User: The target is ribosomal-protein-alanine N-acetyltransferase from Paracoccaceae.

Target sequence: MVNTLISPPTIRTERLVLRAPASEDLPAWTAFLASKRTAHVGGTKNEAEAFVDFAALIGHWTLRGYGRWMLVNPDNDELLGSVGLFYPVGWPEPEIAWTMFEAAEGKGYAFEAAIATRDFAYGNLGFNTVVSCIAPGNDRSIALAERMGAAFERYFQHADIGQMAVYRHLGPTECGH

Starting minibinder: MFTKEELLNIAGAAAYYFYYYMRRRGGKKRKGDKETIEAFYAFYKNLEKDDPNSPKTLELLARAVRLALAQ

Structure prediction before any mutation:
Amino acid sequence: MVNTLISPPTIRTERLVLRAPASEDLPAWTAFLASKRTAHVGGTKNEAEAFVDFAALIGHWTLRGYGRWMLVNPDNDELLGSVGLFYPVGWPEPEIAWTMFEAAEGKGYAFEAAIATRDFAYGNLGFNTVVSCIAPGNDRSIALAERMGAAFERYFQHADIGQMAVYRHLGPTECGH
Amino acid sequence: MFTKEELLNIAGAAAYYFYYYMRRRGGKKRKGDKETIEAFYAFYKNLEKDDPNSPKTLELLARAVRLALAQ
């Protein structure tokens, strides 16, 4: 018997495509996870660990019906990072999460994709609220959340990661839903 | 017959399940966590090289899934 799994939907923004993870993304994902930039998310990973991480990103979609997209520049097919909905073990609530590759920083791409993600959560999935969980020292992510209109709400303690700050996004009514 | 994408979706579900239980333990390592990670990677490396429906590819996937579900 052959089963067809539901593919993640594609979102198109002014400058970006948010699309399903594909195996061709793994080299770039592996390079990112091997880099120093992963300090906020548990440190560097080798190739085997990177594959399991990537596979779990796919599995999140399969098991929850939402997840993180791969962020692509449609003009040149460049992979820019990953943005989407994320609800890992130990998180108090589903969050909008963003991971930008270094070359894609500073261009407003994370903001654009994260806004589109929030609109999808409210308009397509019927969420009533969504957060972002951010390490207290991650000033760039805090600034992005605040630019989106999210406000610090509380701390929580994660067994692996330690203290995390919950930023509450604007609700559906405030976003036109 | 299964596509590469379908096999990755199967591996993905098992990997997410494995991460769920691994992280539920508060990062505490279990005997076999390294073996489970290596099994997923062995499947992936073979999937890049071989027919997705070869007996070897399917055996490697089955092993990774068994190890992940033994949580």

Nothing here is measured: all structures and effects on binding are computed.

What's the binding verdict on A to L at position 11, G to D at 12 and Y to G at 16? In the binder's first helix, A11 has no steady contact and G12 grazes target A55, A56 and G59. Y16 packs against target A56, G59, H60 and L63, hydrogen-bonding to R64 and the Y87 backbone.

Advisor: Unfavorable: much weaker predicted binding, with no reliable pose. Losing the tyrosine and crowding position 12 are both plausible causes, but this variant can't separate them.

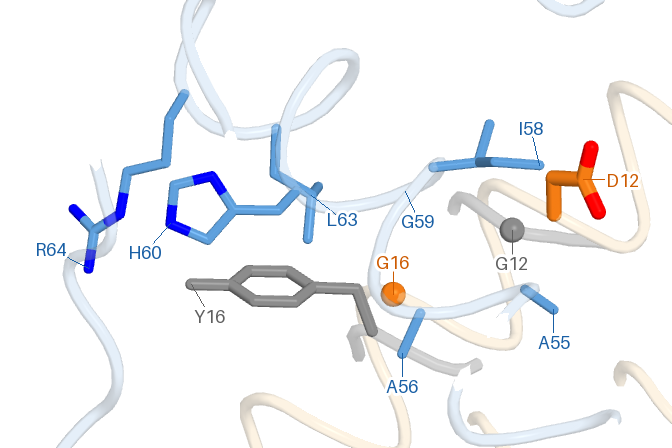
Y to G at 16 and G to D at 12 near target A55, G59 and L63, with old side chains gray, new ones orange and target residues blue. These views use one predicted model apiece and draw its polar contacts as dashes; the description keeps to bonds found in a majority of the models.

User: With F to Y at position 2, Y to L at 20 and E to A at 38, does the binder hold on as well? F2 has no steady contact, Y20 rests on target V89, and E38 brushes target A48.

Advisor: Yes, about as well, by prediction. L20 still meets V89, while Y2 and A38 make no steady contact. Leucine seems an adequate hydrophobic substitute at 20. The parent sequence stays.

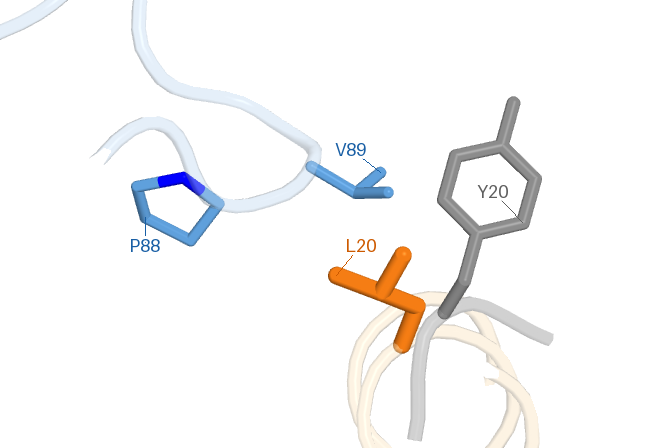
Y to L at 20 beside target P88 and V89.

User: Before I order N to R at position 9, does it hurt binding? N9 only skims target I58 and T62.

Advisor: No, it is predicted to help, and this becomes the parent sequence. R9 reaches target L5, probably thanks to its length. Elsewhere, binder Y19 gains a hydrogen bond to target K45 and Y20 meets A56, while binder R23 loses its salt bridge to D160.

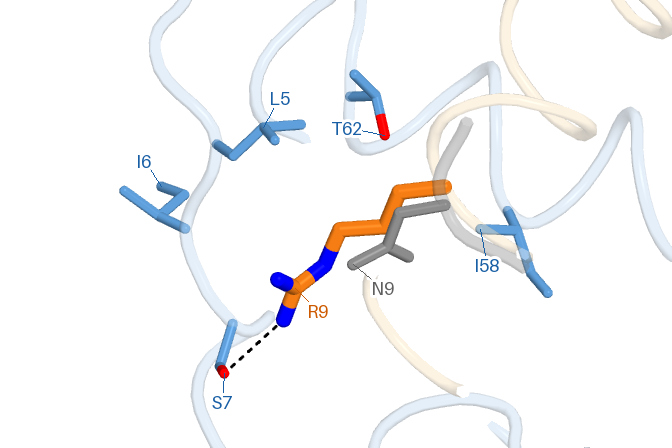
N to R at 9 with target L5, I58 and T62.

User: What's the verdict on F to R at position 18, Y to W at 19 and Y to S at 41? F18 touches target V52. Y19 lies against V52, D53 and A56, hydrogen-bonding to K45 and D53. Y41, in the second helix, packs against target E47 and A48 and hydrogen-bonds to E47.

Advisor: Unfavorable: predicted binding falls sharply, and no pose is trustworthy. Arginine brings charge to a hydrophobic contact, tryptophan lacks tyrosine's hydroxyl, and serine is much shorter. Any could contribute.

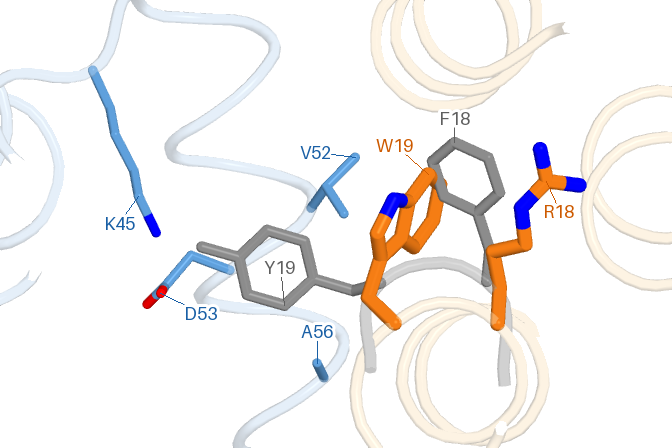
Y to W at 19 and F to R at 18 near target V52, D53 and A56.

User: Does the binder hold on as well with A to I at position 15 and F to K at 40? A15 sits against target A55 and A56, and F40 against F51 and V52.

Advisor: No, it is predicted to hold on far less well, and its placement is uncertain. Isoleucine may overfill a tight space, or lysine's charge may suit the hydrophobic patch poorly.

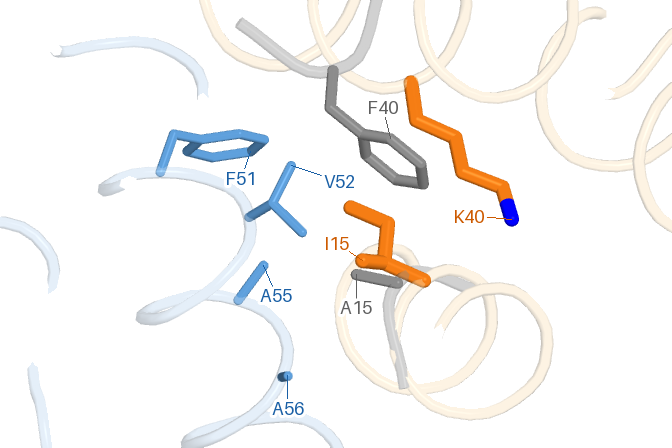
A to I at 15 and F to K at 40 by target F51, V52, A55 and A56.

User: Would G to M at position 12, Y to L at 16 and Y to D at 44 hurt? G12 and Y16 face the target helix around G59, and Y44 leans on target L26 and F51.

Advisor: Yes, predicted binding suffers badly, with no dependable pose. The mutations add bulk at 12, remove the hydrogen-bonding group at 16 and put charge against hydrophobic residues at 44, so the cause is unresolved.

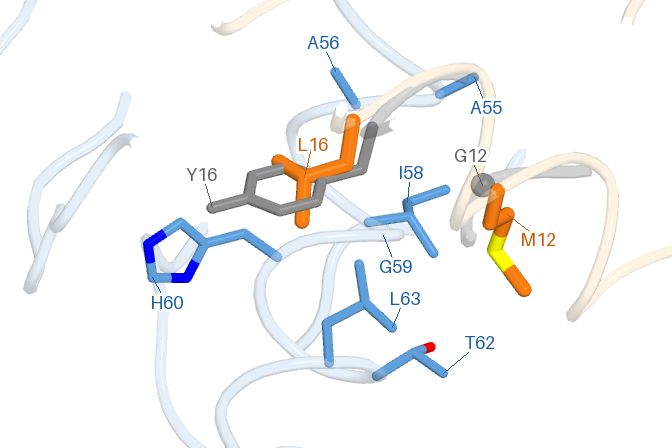
Y to L at 16 and G to M at 12 near target A55, G59 and L63.

User: What's the verdict on Y to L at position 16, F to Y at 18 and I to V at 37? Y16 both packs and hydrogen-bonds, F18 touches target V52, and I37 covers target A48, E49 and V52.

Advisor: Unfavorable: much weaker modelled binding. L16 keeps A56, H60 and L63 but cannot hydrogen-bond to R64 or Y87. Y18 has no steady contact, and binder Y19 loses its bond to D53. V37 keeps its partners, which points toward 16 or 18.

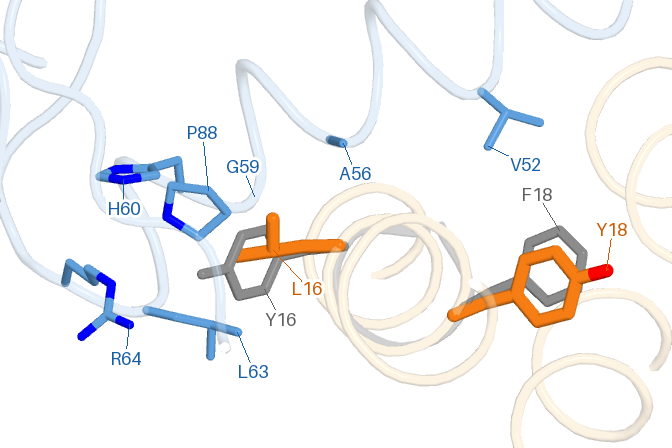
Y to L at 16 and F to Y at 18 with target V52, H60, L63 and R64.

User: Does G to A at position 12 alone hold on as well? The glycine just grazes target A55, A56 and G59.

Advisor: No, predicted binding is far weaker. A12 packs against A55 and I58, binder R23 regains its D160 salt bridge, and binder Y41 meets F51, so the contacts don't explain the loss. The helices may need to approach too closely for even a methyl group, which would also fit the aspartate and methionine variants.

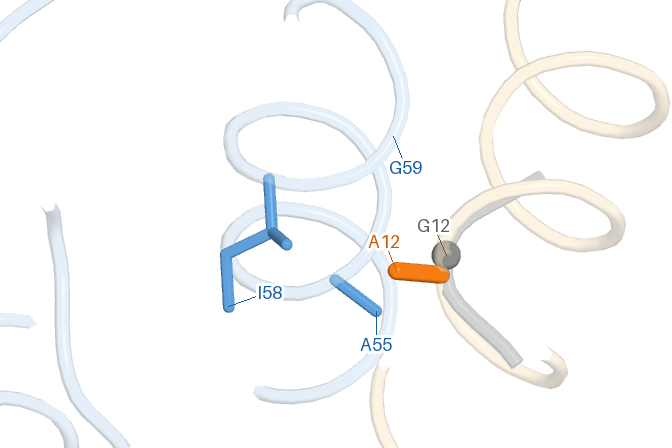
G to A at 12 facing target A55, I58 and G59.

User: Before I order R to H at position 24, F to M at 40 and Y to E at 41, do they hurt? R24 lies on target V89 and G90, F40 on F51 and V52, and Y41 on E47 and A48, hydrogen-bonding to E47.

Advisor: Yes, predicted binding suffers greatly. H24 keeps only V89, and M40 keeps its partners. E41 still touches A48 but puts negative charge beside target E47. That repulsion is a likely contributor, despite new salt bridges from binder R23 to target D160 and binder K45 to target E47.

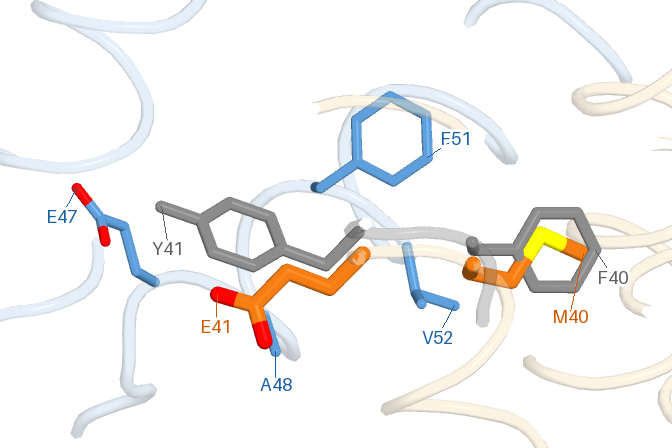
Y to E at 41 and F to M at 40 beside target E47, A48, F51 and V52.

User: What's the verdict on R to S at position 9 and R to M at 24? R9 touches target L5, and R24 the target loop at V89 and G90.

Advisor: Favorable: stronger predicted binding, so both carry forward. S9 only skims I58 and T62, making the L5 contact look dispensable. M24 keeps V89 and G90, and binder R23 packs against D160 and forms a salt bridge with it. Uncharged methionine may suit that nonpolar spot better, though neither mutation is isolated.

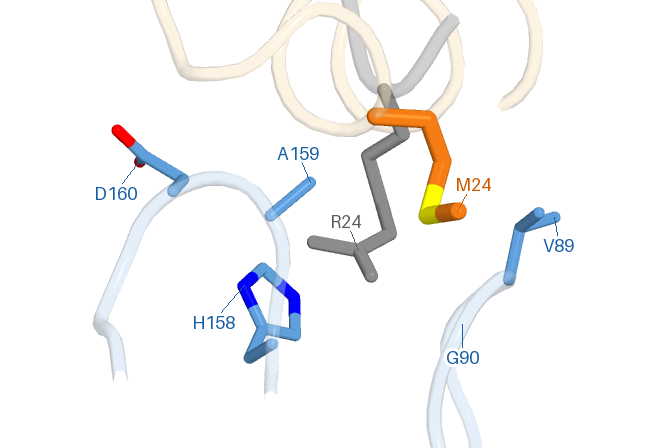
R to M at 24 near target V89, G90 and D160.

User: Does the binder hold on as well with L to H at position 8, Y to S at 20 and E to D at 38? L8 contacts target F51, Y20 now spans F86, P88 and V89, and E38 brushes A48.

Advisor: No, far less well in the prediction, which gives no convincing pose. Polar replacements at 8 and 20 probably give up hydrophobic packing. Position 38 is less suspect, having tolerated alanine.

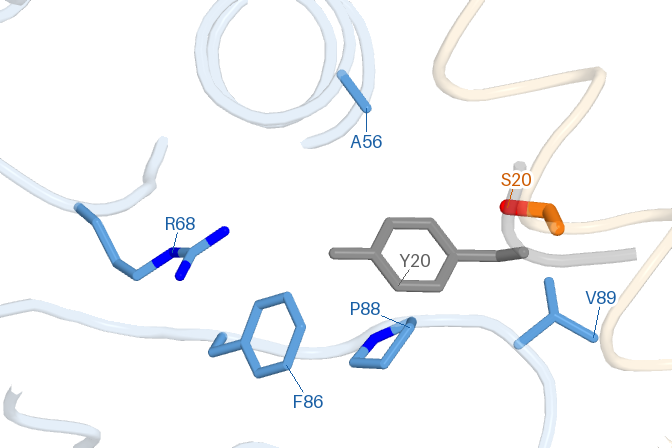
Y to S at 20 by target F86, P88 and V89.

User: Would S to T at position 9, G to F at 26 and I to Y at 37 hurt? S9 skims target I58 and T62, loop residue G26 grazes target A159 and D160, and I37 covers A48, E49 and V52.

Advisor: Yes, predicted binding suffers. T9 packs against T62, F26 finds no steady partner, and Y37 keeps the same neighbors. Binder K4 loses its hydrogen bond to target S23, and binder R23 its packing against D160. Added bulk may shift the fit, but the contacts single out no mutation.

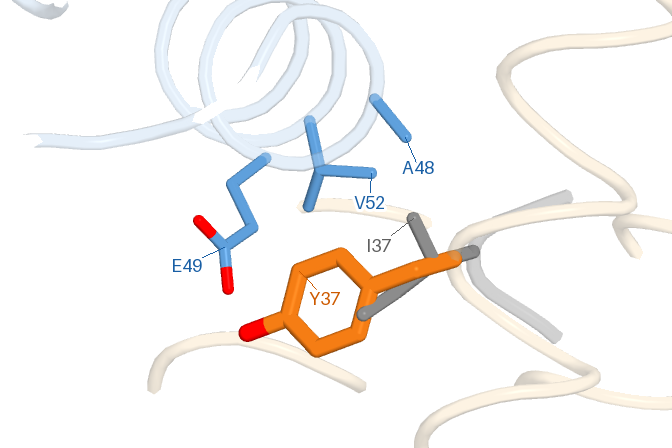
I to Y at 37 against target A48, E49 and V52.

User: What's the verdict on Y to E at position 21 and R to H at 23? Y21 touches target V89, and R23 packs against D160 and forms a salt bridge with it.

Advisor: Indifferent: no real predicted change, so the parent sequence stays. E21 has no steady contact, while H23 packs against D160 and hydrogen-bonds to it. Neither the ring at 21 nor the salt bridge seems essential.

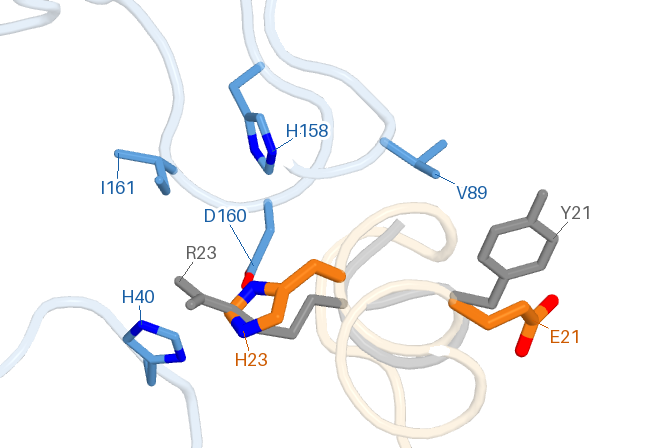
R to H at 23 and Y to E at 21 near target V89 and D160.

User: Does I to V at position 37 alone hold on as well? I37 covers target A48, E49 and V52.

Advisor: Yes, about as well in the model, and it isn't adopted. Valine keeps the same partners, so isoleucine's extra carbon appears unnecessary. That strengthens the case against the mutations at 16 and 18 that accompanied it earlier.

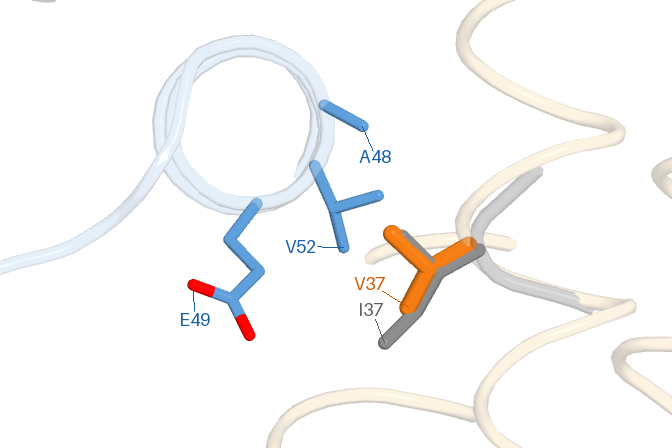
I to V at 37 beside target A48, E49 and V52.

User: Before I order L to S at position 8, does it hurt? L8 rests on target F51.

Advisor: Yes, predicted binding drops steeply. S8 merely brushes I58. Binder F40 also loses F51, while binder Y41 and K45 move against it and Y44 meets A55. Leucine probably supports the hydrophobic cluster around F51, which would fit the histidine variant too.

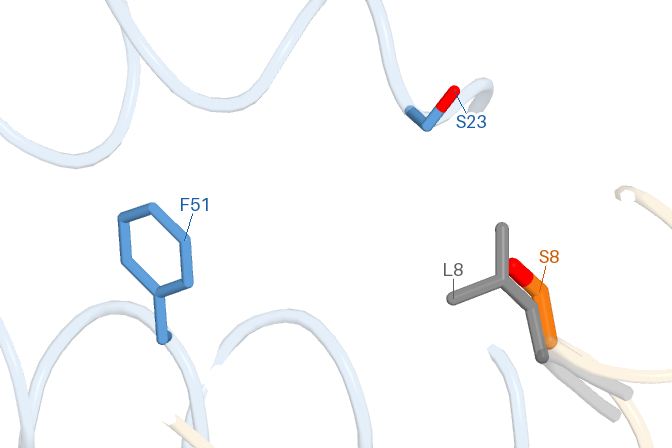
L to S at 8 with target S23 and F51.

User: What's the verdict on K to G at position 4, R to Y at 23 and F to L at 40? K4 hydrogen-bonds to target S23, R23 pairs with D160, and F40 packs against F51 and V52.

Advisor: Indifferent: predicted binding is about the same, and the parent sequence stays. G4 has no steady contact and Y23 only grazes E49. L40 keeps its partners, while binder L8 gains I58 and Y41 gains F51. The lost polar contacts seem expendable, unless the new packing offsets them.

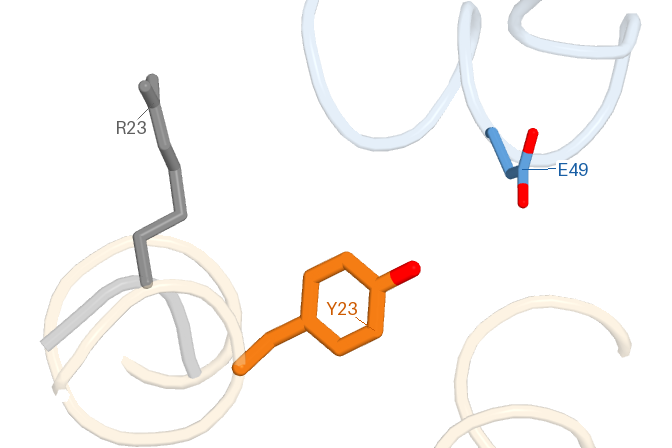
R to Y at 23 near target E49, with the old binder laid onto the new pose.

User: Does the binder hold on as well with G to P at position 12, Y to W at 16 and Y to H at 19? G12 grazes target G59 and its neighbors. Y16 keeps its original contacts plus P88, and Y19 packs against V52, D53 and A56, hydrogen-bonding to D53.

Advisor: No, it is predicted to hold on far less well, with no credible pose. Proline can distort the helix as well as crowd position 12, and neither new ring reproduces tyrosine's shape and hydroxyl. Their shares can't be separated.

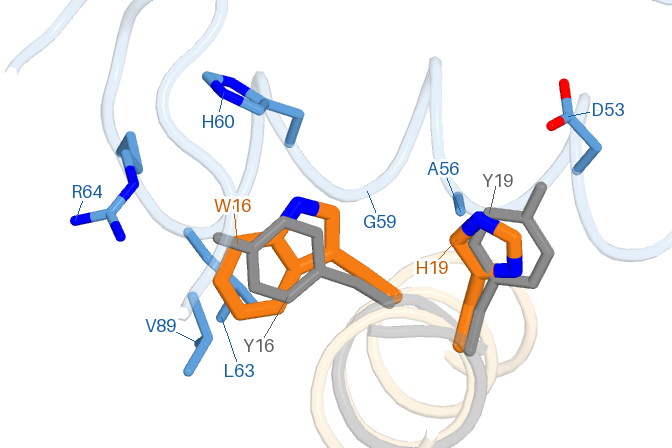
Y to W at 16 and Y to H at 19 near target D53, H60 and R64.

User: Would Y to H at position 17, R to M at 23 and F to L at 40 hurt? Y17 has no steady contact, R23 pairs with target D160, and F40 packs against F51 and V52.

Advisor: No, they are predicted to help, and all carry forward. H17 makes no steady contact, L40 keeps its partners, and binder Y41 gains F51. M23 trades the salt bridge for packing against H158, D160 and I161. That broader fit may explain the gain, since L40 also appears in a neutral variant, but no mutation is isolated.

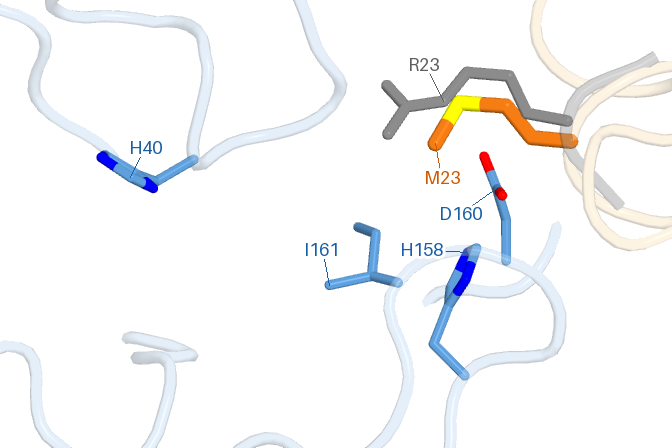
R to M at 23 beside target H158, D160 and I161.

User: Which design is best overall, and what does this target want?

Advisor: That last variant, with a confidently modelled interface and much stronger predicted binding than the start. It carries N to S at 9, Y to H at 17, R to M at 23 and 24, and F to L at 40.

Final sequence: MFTKEELLSIAGAAAYHFYYYMMMRGGKKRKGDKETIEALYAFYKNLEKDDPNSPKTLELLARAVRLALAQ

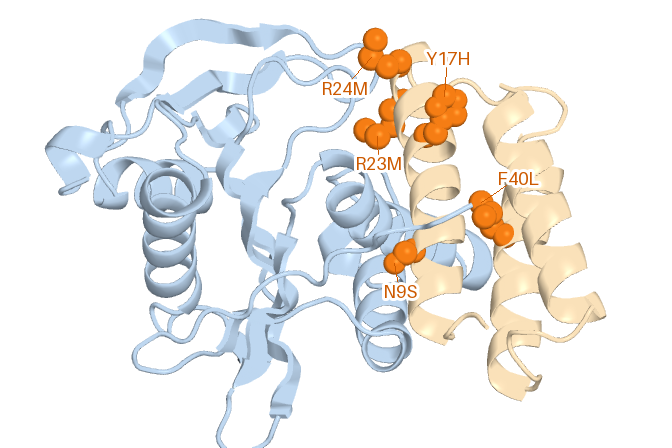
The final complex, with the target pale blue, the binder pale orange and side chains that differ from the start as orange spheres.

The predictions favor hydrophobic packing around target F51 and V52, supplied by binder L8, F18, I37, L40, Y41 and Y44. Valine also serves at 37, and phenylalanine at 40. Against the target helix, they favor glycine at binder position 12, with small alanines retained at 13 and 15.

They also favor keeping binder Y16, which packs around target H60 and L63 and bonds to the Y87 backbone, and binder Y19 and Y41, which bond to target D53 and E47. These tyrosines are only ever changed alongside other residues, so their individual importance is inferred. Against the target's loops, tyrosine or leucine suits binder position 20, and methionines suit 23 and 24, with no need for the D160 salt bridge.

The clearest things to avoid are any side chain at binder position 12 and a small polar one at 8. Combined mutations also argue against charge facing target F51 and V52, and an acidic residue beside target E47.